# Fitting a minibinder to adenosylmethionine-8-amino-7-oxononanoate aminotransferase

A surface that mixes hydrophobic side chains with arginines poses a chemical problem: a binder has to cover the greasy parts while leaving each charge either a partner or access to water. This site on adenosylmethionine-8-amino-7-oxononanoate aminotransferase, from Mycobacteriales, presented such a surface to two helices of a 92-residue minibinder.

Target sequence: MLRQAEVVVGRQIQFGADRRARVRGIEAGLREGLEPARSLPAVADVRVLGAIGVIEMAQPVDVPVATAAAMEHGIWLRPFRNLVYAMPPYICTQEEIGRITSAMVAVARALT

Starting binder: MSEEELKEKAERVKTAEIFFEILVHKIEDYIGYGEEFLEYIEDFAEYLSEKLKSPELMQKYLRKLKEKIVEVFPEEEREEFLKEVEEIFESQ

A model of the two together, with the target as the first chain:
């Protein structure tokens, strides 16, 4: 009982610390990869919180346009209100984050 | 507090509101929740605690998350998820 409780607590602690290190890496990659969207006329802002990246559009997202652009760049996005956002898995590599953010910026550009 | 500092704080609050709306959007989807989703909730709670340093906003968003979970989740499934969300917020 005590050993099993310690293993569960130990795994939680270990995953928590490992997760936070992964999240910081993903967060940095999102901030870097989404930065070009800030210069687009239709973009109000770019926001990143942990492994969630958001391009905030000035107007509600034209869903057919966004969907077509996303598919052209090999990703599926689920637009929500005026947000183009992604929630990459915590195991994503920096190369995968770069591809996701490049696709998100392309979507935002198509919506300009 | 300077005008620039007030404006920066306002942007952080707006960031929290936008991310809360995304979390709510995922809760309403229901089919996408799991351990990975709780990790996004933890990231949100950490932001409220570390970047905003506002116990008031912590309590506000915890209450709103719980209300949405109660609204969306079947009664027999909601209690465990609520407990995990509460533990995440309390651990900050």
């Amino acid at each position: 009982m005590l050993r099993q409780a310690e293993v569960v607590v130990g795994r939680q602690i270990q995953f928590g610390a490992d997760r936070r290190a992964r999240v910081r890496g993903i967060e940095a990659g999102l901030r870097e990869g989404l930065e070009p969207a800030r210069s687009l006329p239709a973009v109000a802002d770019v926001r990143v919180l942990g492994a969630i990246g958001v391009i905030e559009m000035a107007q509600p997202v034209d869903v057919p346009v966004a969907t077509a652009a996303a598919m052209e760049h090999g990703i599926w996005l689920r637009p929500f209100r005026n947000l183009v956002y992604a929630m990459p898995p915590y195991i994503c590599t920096q190369e995968e984050i770069g591809r996701i953010t490049s696709a998100m910026v392309a979507v935002a550009r198509a919506l300009t | 507090m300077s005008e620039e500092e007030l404006k920066e704080k306002a942007e952080r609050v707006k960031t929290a509101e936008i991310f809360f709306e995304i979390l709510v959007h995922k809760i309403e989807d229901y089919i996408g929740y799991g351990e990975e989703f709780l990790e996004y909730i933890e990231d949100f709670a950490e932001y409220l605690s570390e970047k905003l340093k506002s116990p008031e906003l912590m309590q506000k968003y915890l209450r709103k998350l719980k209300e949405k979970i109660v609204e969306v989740f079947p009664e027999e499934e909601r209690e465990e998820f609520l407990k995990e969300v509460e533990e995440i917020f309390e651990s900050q």

Nothing here was measured: the structures and the effects on binding are computed, and are best read as plausible guesses. Each round changed the template, meaning the best design up to that point, and was compared with it.

## Round 1: D29A

D29A brought no departure from the template in predicted affinity. On the binder's first helix, D29 had formed a salt bridge with target R78, which alanine only grazed. The bridge appeared dispensable, perhaps because ion pairs often barely repay the cost of shedding water. The template kept D29.

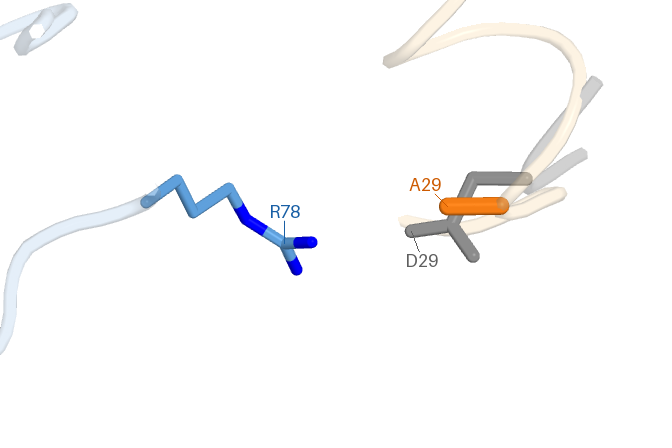
D29A beside target R78, with the old side chain in gray, the new one in orange and target residues in blue. Dashes in these pictures mark polar contacts in a single prediction; some don't hold up in repeat predictions, and the text doesn't count them.

## Round 2: K26Y

The K26Y variant was predicted to be an equivalent binder and was not kept. Lysine and tyrosine at this first-helix position both rested against target M87, so the aromatic ring found no new partner.

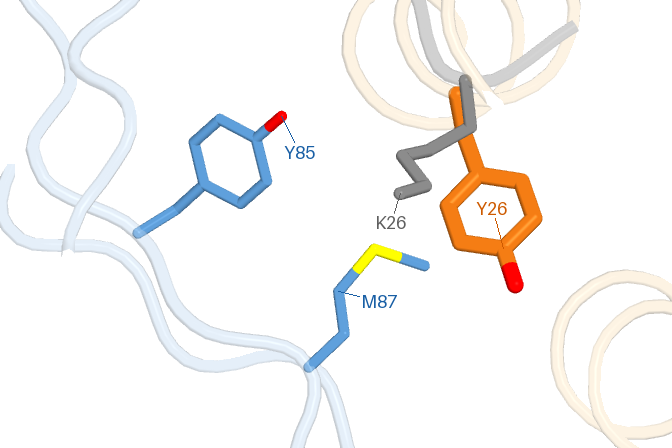
K26Y with target Y85 and M87.

## Round 3: D43A

With D43A, modelled binding stayed flat. On the second helix, D43 had made a salt bridge with target R19 and a hydrogen bond to target Y90, whereas alanine merely brushed target L49. Those polar contacts seemed to give little net benefit, and the template stood.

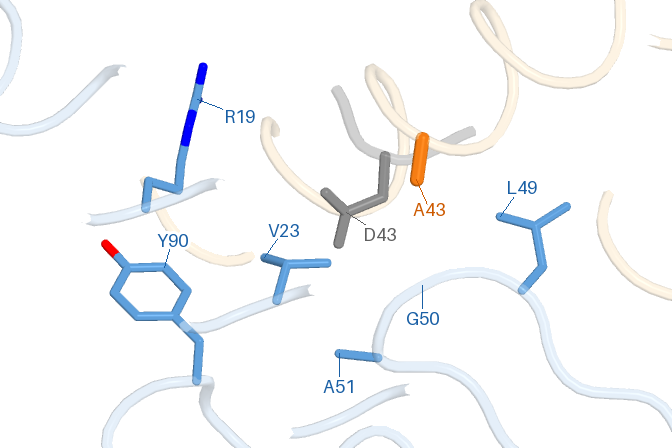
D43A among target R19, L49 and Y90.

## Round 4: K14Q

K14Q left predicted affinity about where it was. On the first helix, K14 had paired with target E56 but also lay near the like charge of target R47. Glutamine stayed against R47 as the pose shifted. Losing an attraction and a repulsion together may have cancelled out. K14 remained.

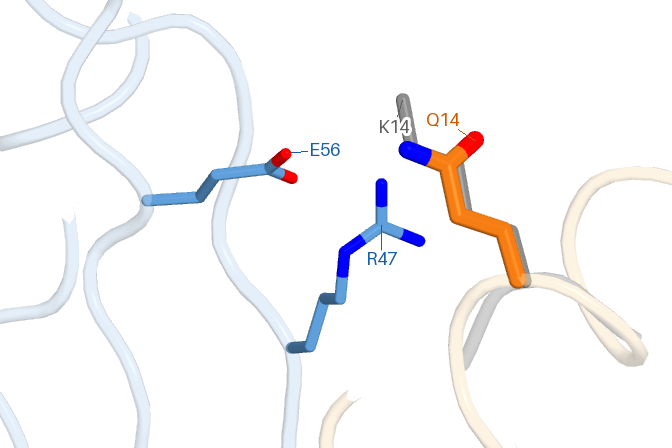
K14Q with target R47 and E56.

## Round 5: D29T

The computed verdict on D29T was an equivalent binder, so it was not adopted. Like alanine, threonine gave up the salt bridge and scarcely reached target R78, again suggesting that this charge was optional.

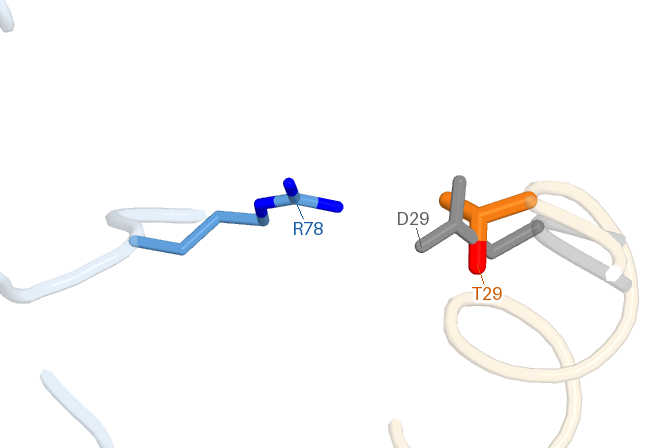
D29T beside target R78.

## Round 6: F19Y/E42S

F19Y/E42S held predicted binding level, and neither change was kept. On the first helix, F19 had spread across target strand residues R47, V48, L49, I52 and V54; tyrosine met only L49 and I52. On the second helix, serine lost the bridges from E42 to target R19 and R20. Either both changes were tolerated or their effects offset each other.

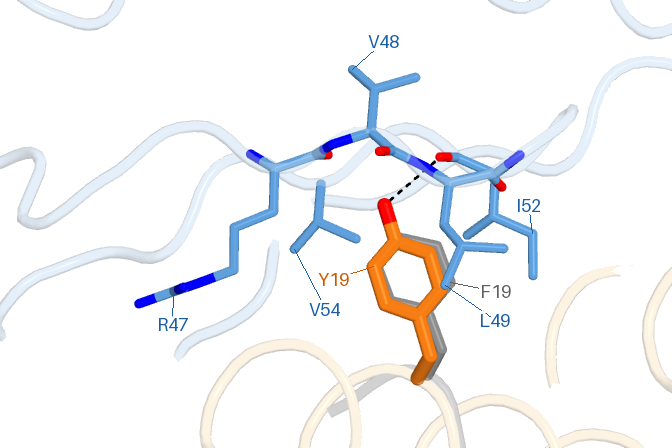
F19Y against target R47, V48, L49, I52 and V54.

## Round 7: F19L

F19L produced a decline in predicted affinity and was discarded. Leucine retained only target L49 and I52, although binder I22 gained contact with target V54. Tyrosine had kept the same partners without a net penalty, so lost coverage is an uncertain explanation.

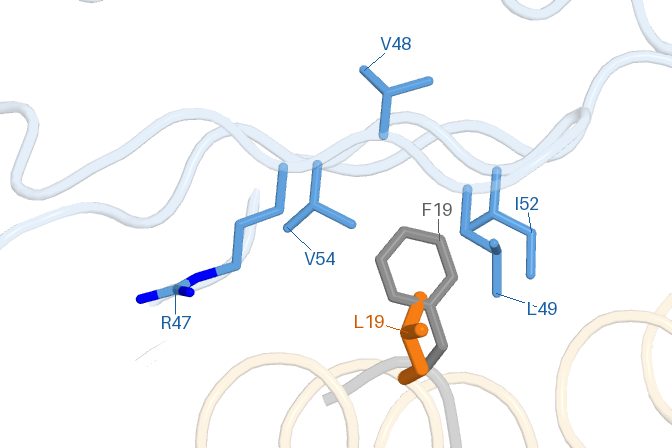
F19L against target R47, V48, L49, I52 and V54.

## Round 8: D43S

The D43S variant was predicted to be an improved binder and became the template. Serine exchanged aspartate's links to target R19 and Y90 for a hydrogen bond to target R20. Meanwhile, R19 lost its bridge to binder E42 and gained one to binder E35. Since alanine had been neutral here, the benefit plausibly came from the small hydroxyl group rather than from charge removal alone.

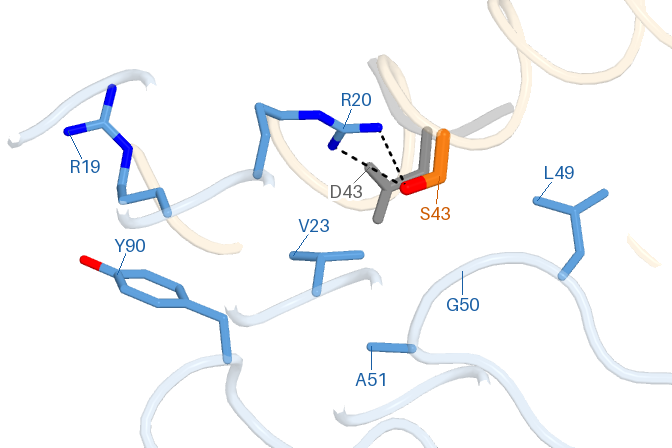
D43S among target R19, R20 and Y90.

## Round 9: E35D

With E35D, computed binding was unchanged. Shortening this second-helix side chain broke its salt bridge with target R19 and left only a glancing contact. That bridge was therefore unlikely to explain the previous gain. E35 stayed.

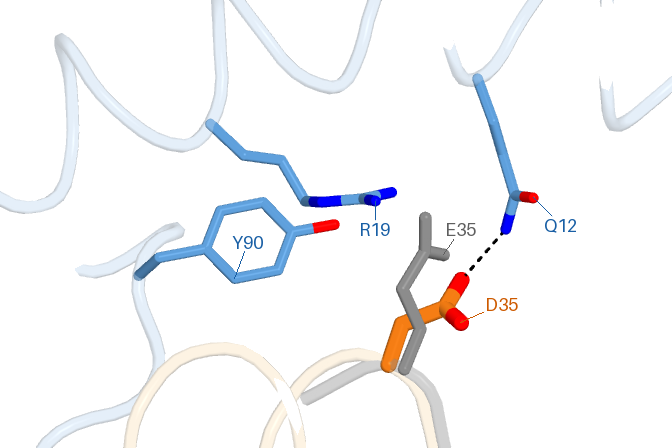
E35D with target Q12, R19 and Y90.

## Round 10: S43R

S43R lowered predicted affinity, so serine was retained. Arginine reached target V23 and G50, but replaced the hydrogen bond to target R20 with a nearby like charge. Binder Y40 also lost its hydrogen bond to the backbone of target P88. Repulsion and bulk probably outweighed the added packing.

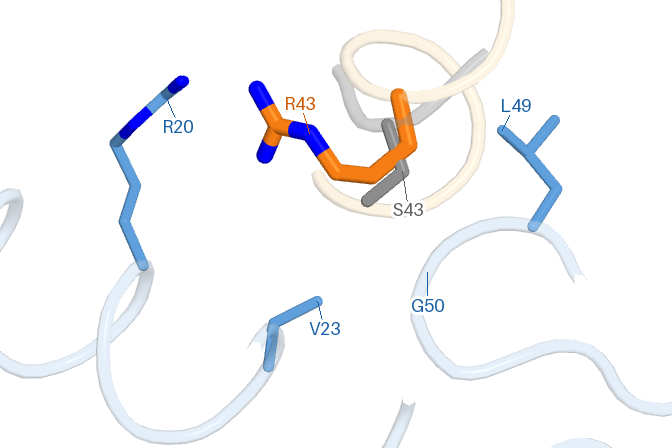
S43R among target R20, V23, L49 and G50.

## Round 11: E39N/Y47K

The modelled verdict on E39N/Y47K, both on the second helix, was an impaired binder. Asparagine traded salt bridges with target R19 and R20 for a hydrogen bond to R19, while lysine took tyrosine's place against target L49. Binder E46 also lost its bridge to R20. Less negative charge near the arginines, poorer cover for L49, or both could have been responsible. The pair was dropped.

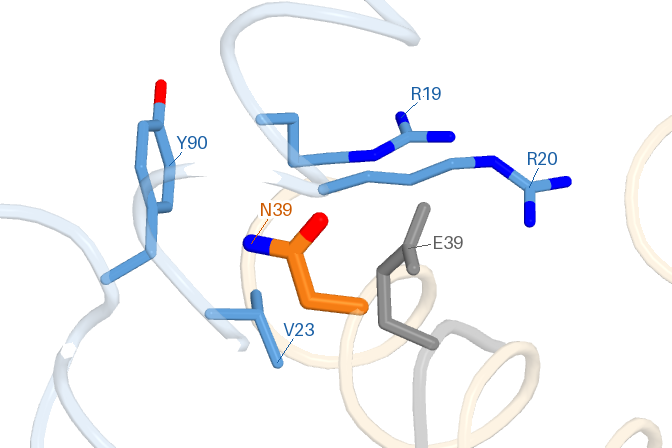
E39N with target R19, R20, V23 and Y90.

## Round 12: E11Q/K26E

E11Q/K26E sent predicted binding up, and both first-helix changes entered the template. E11 had bridged to target R47 while lying near the like charge of target D45; glutamine hydrogen-bonded to R47 without that conflict. E26 kept lysine's contact with target M87 and added a salt bridge to target R78 and a hydrogen bond to target Y85. Binder H25 also gained a hydrogen bond to R78. Both changes appeared to suit the local charges, but neither was tested alone.

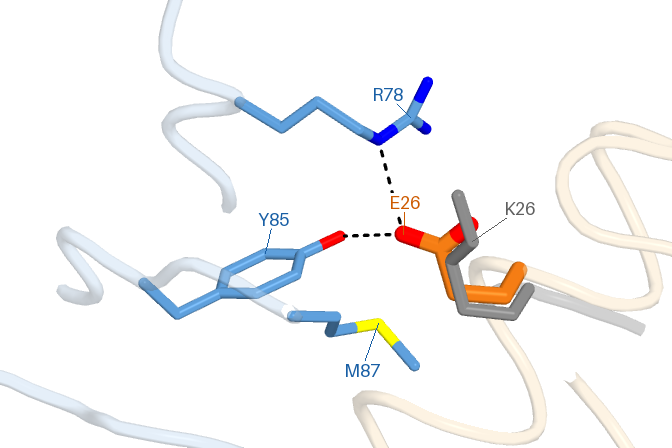
K26E with target R78, Y85 and M87.

## Round 13: Q11D

Q11D made no appreciable difference to predicted affinity, and Q11 stayed. Aspartate restored both the bridge to target R47 and the repulsion near target D45. This tolerance hinted, without proving it, that binder position 26 had mattered more in the previous round.

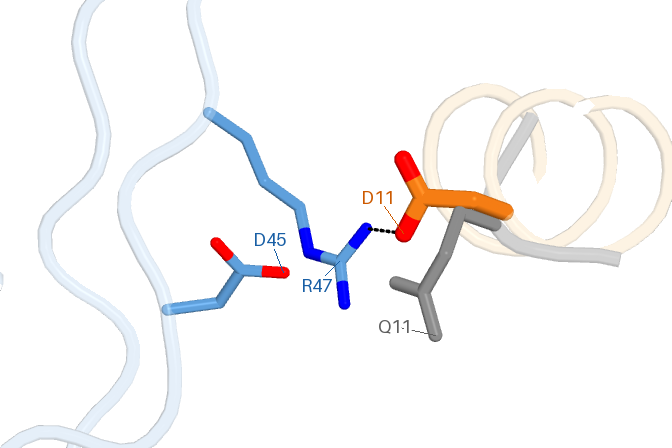
Q11D beside target D45 and R47.

## Round 14: L23D/E35D

The L23D/E35D variant was predicted to be a weaker binder and was set aside. At first-helix position 23, both residues only skimmed target I52. Binder E35 had by now drifted from target R19; D35 bridged to it, while binder E42 lost its bridge to target R20. E35D had been neutral on an earlier template, so suspicion fell on L23D, whose charge may have disturbed the binder's own packing.

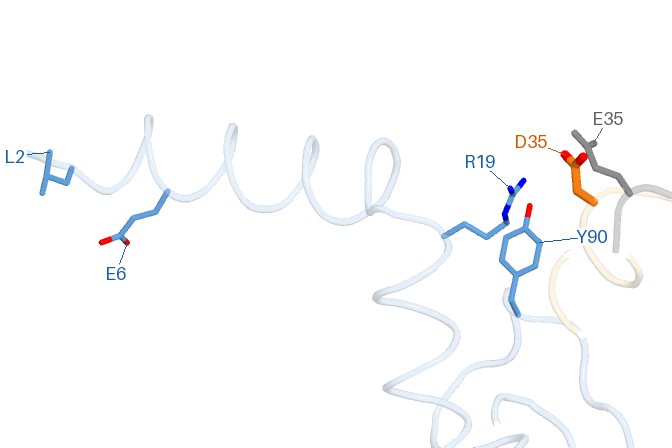
E35D with target E6, R19 and Y90.

## Round 15: F19V

With F19V, modelled binding rose, and valine joined the template. It touched only target L49 and I52, but the pose shifted: binder T15 settled against target R47 and L49, and binder E39 against target R20, while binder I22 left I52 and E39 left target Y90. The compact side chain may have allowed better seating. Leucine had fared worse with the same direct partners, though on an earlier template, so those contacts alone did not explain the gain.

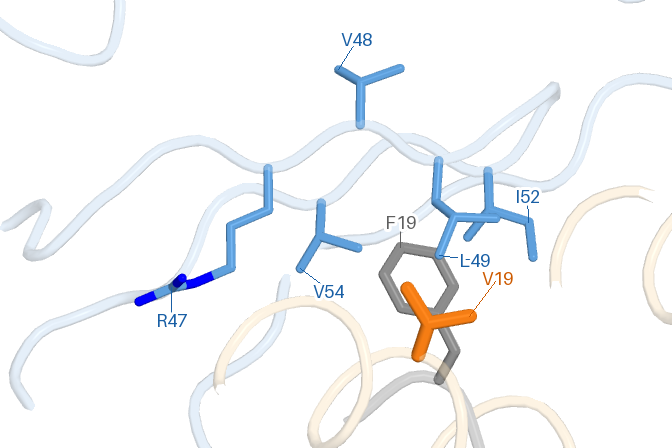
F19V against target R47, V48, L49, I52 and V54.

## Round 16: E39V

E39V matched the template in predicted affinity and was not carried forward. Valine gave up the bridges to target R19 and R20 and lay against R19 and target Y90. The pose shifted, and binder S43 lost its hydrogen bond to R20. Nonpolar contact may have compensated for these losses.

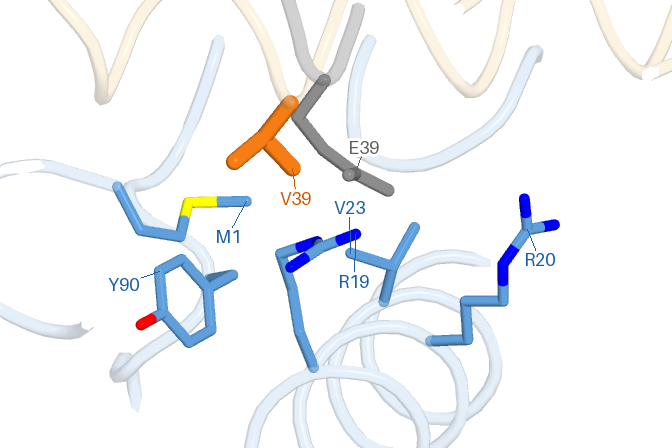
E39V with target R19, R20, V23 and Y90.

## The resulting design: E11Q/F19V/K26E/D43S

The best design came from round 15 and was predicted to bind far better than the start, with a confidently modelled interface.

Final binder: MSEEELKEKAQRVKTAEIVFEILVHEIEDYIGYGEEFLEYIESFAEYLSEKLKSPELMQKYLRKLKEKIVEVFPEEEREEFLKEVEEIFESQ

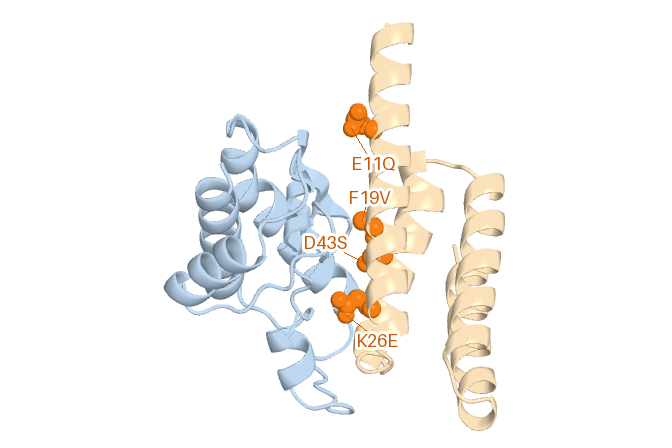
The whole final complex, with the target in pale blue, the binder in pale orange and the changed side chains as orange spheres.

## What this target wants from a binder

The predictions favored a nonpolar core. Binder I18, V19 and I22 covered target L49, I52, V54, L83 and Y85, while binder F37, Y40, F44 and Y47 added cover around target M87 and L49. Y40 also hydrogen-bonded to the target backbone. Most of these positions were never varied, so their importance was inferred from contacts. At position 19, compact valine did best, although leucine showed that shrinking the side chain was no guarantee.

Around that core, the predictions favored a small hydroxyl at binder position 43, facing target R20, and glutamate at 26, facing target R78 and Y85, introduced together with glutamine at 11. Individual salt bridges from binder positions 14, 29, 35 and 39 appeared expendable. The changes to avoid were arginine at 43, leucine at 19, and the pairs E39N/Y47K and L23D/E35D, each of which included a charge in place of a hydrophobic side chain.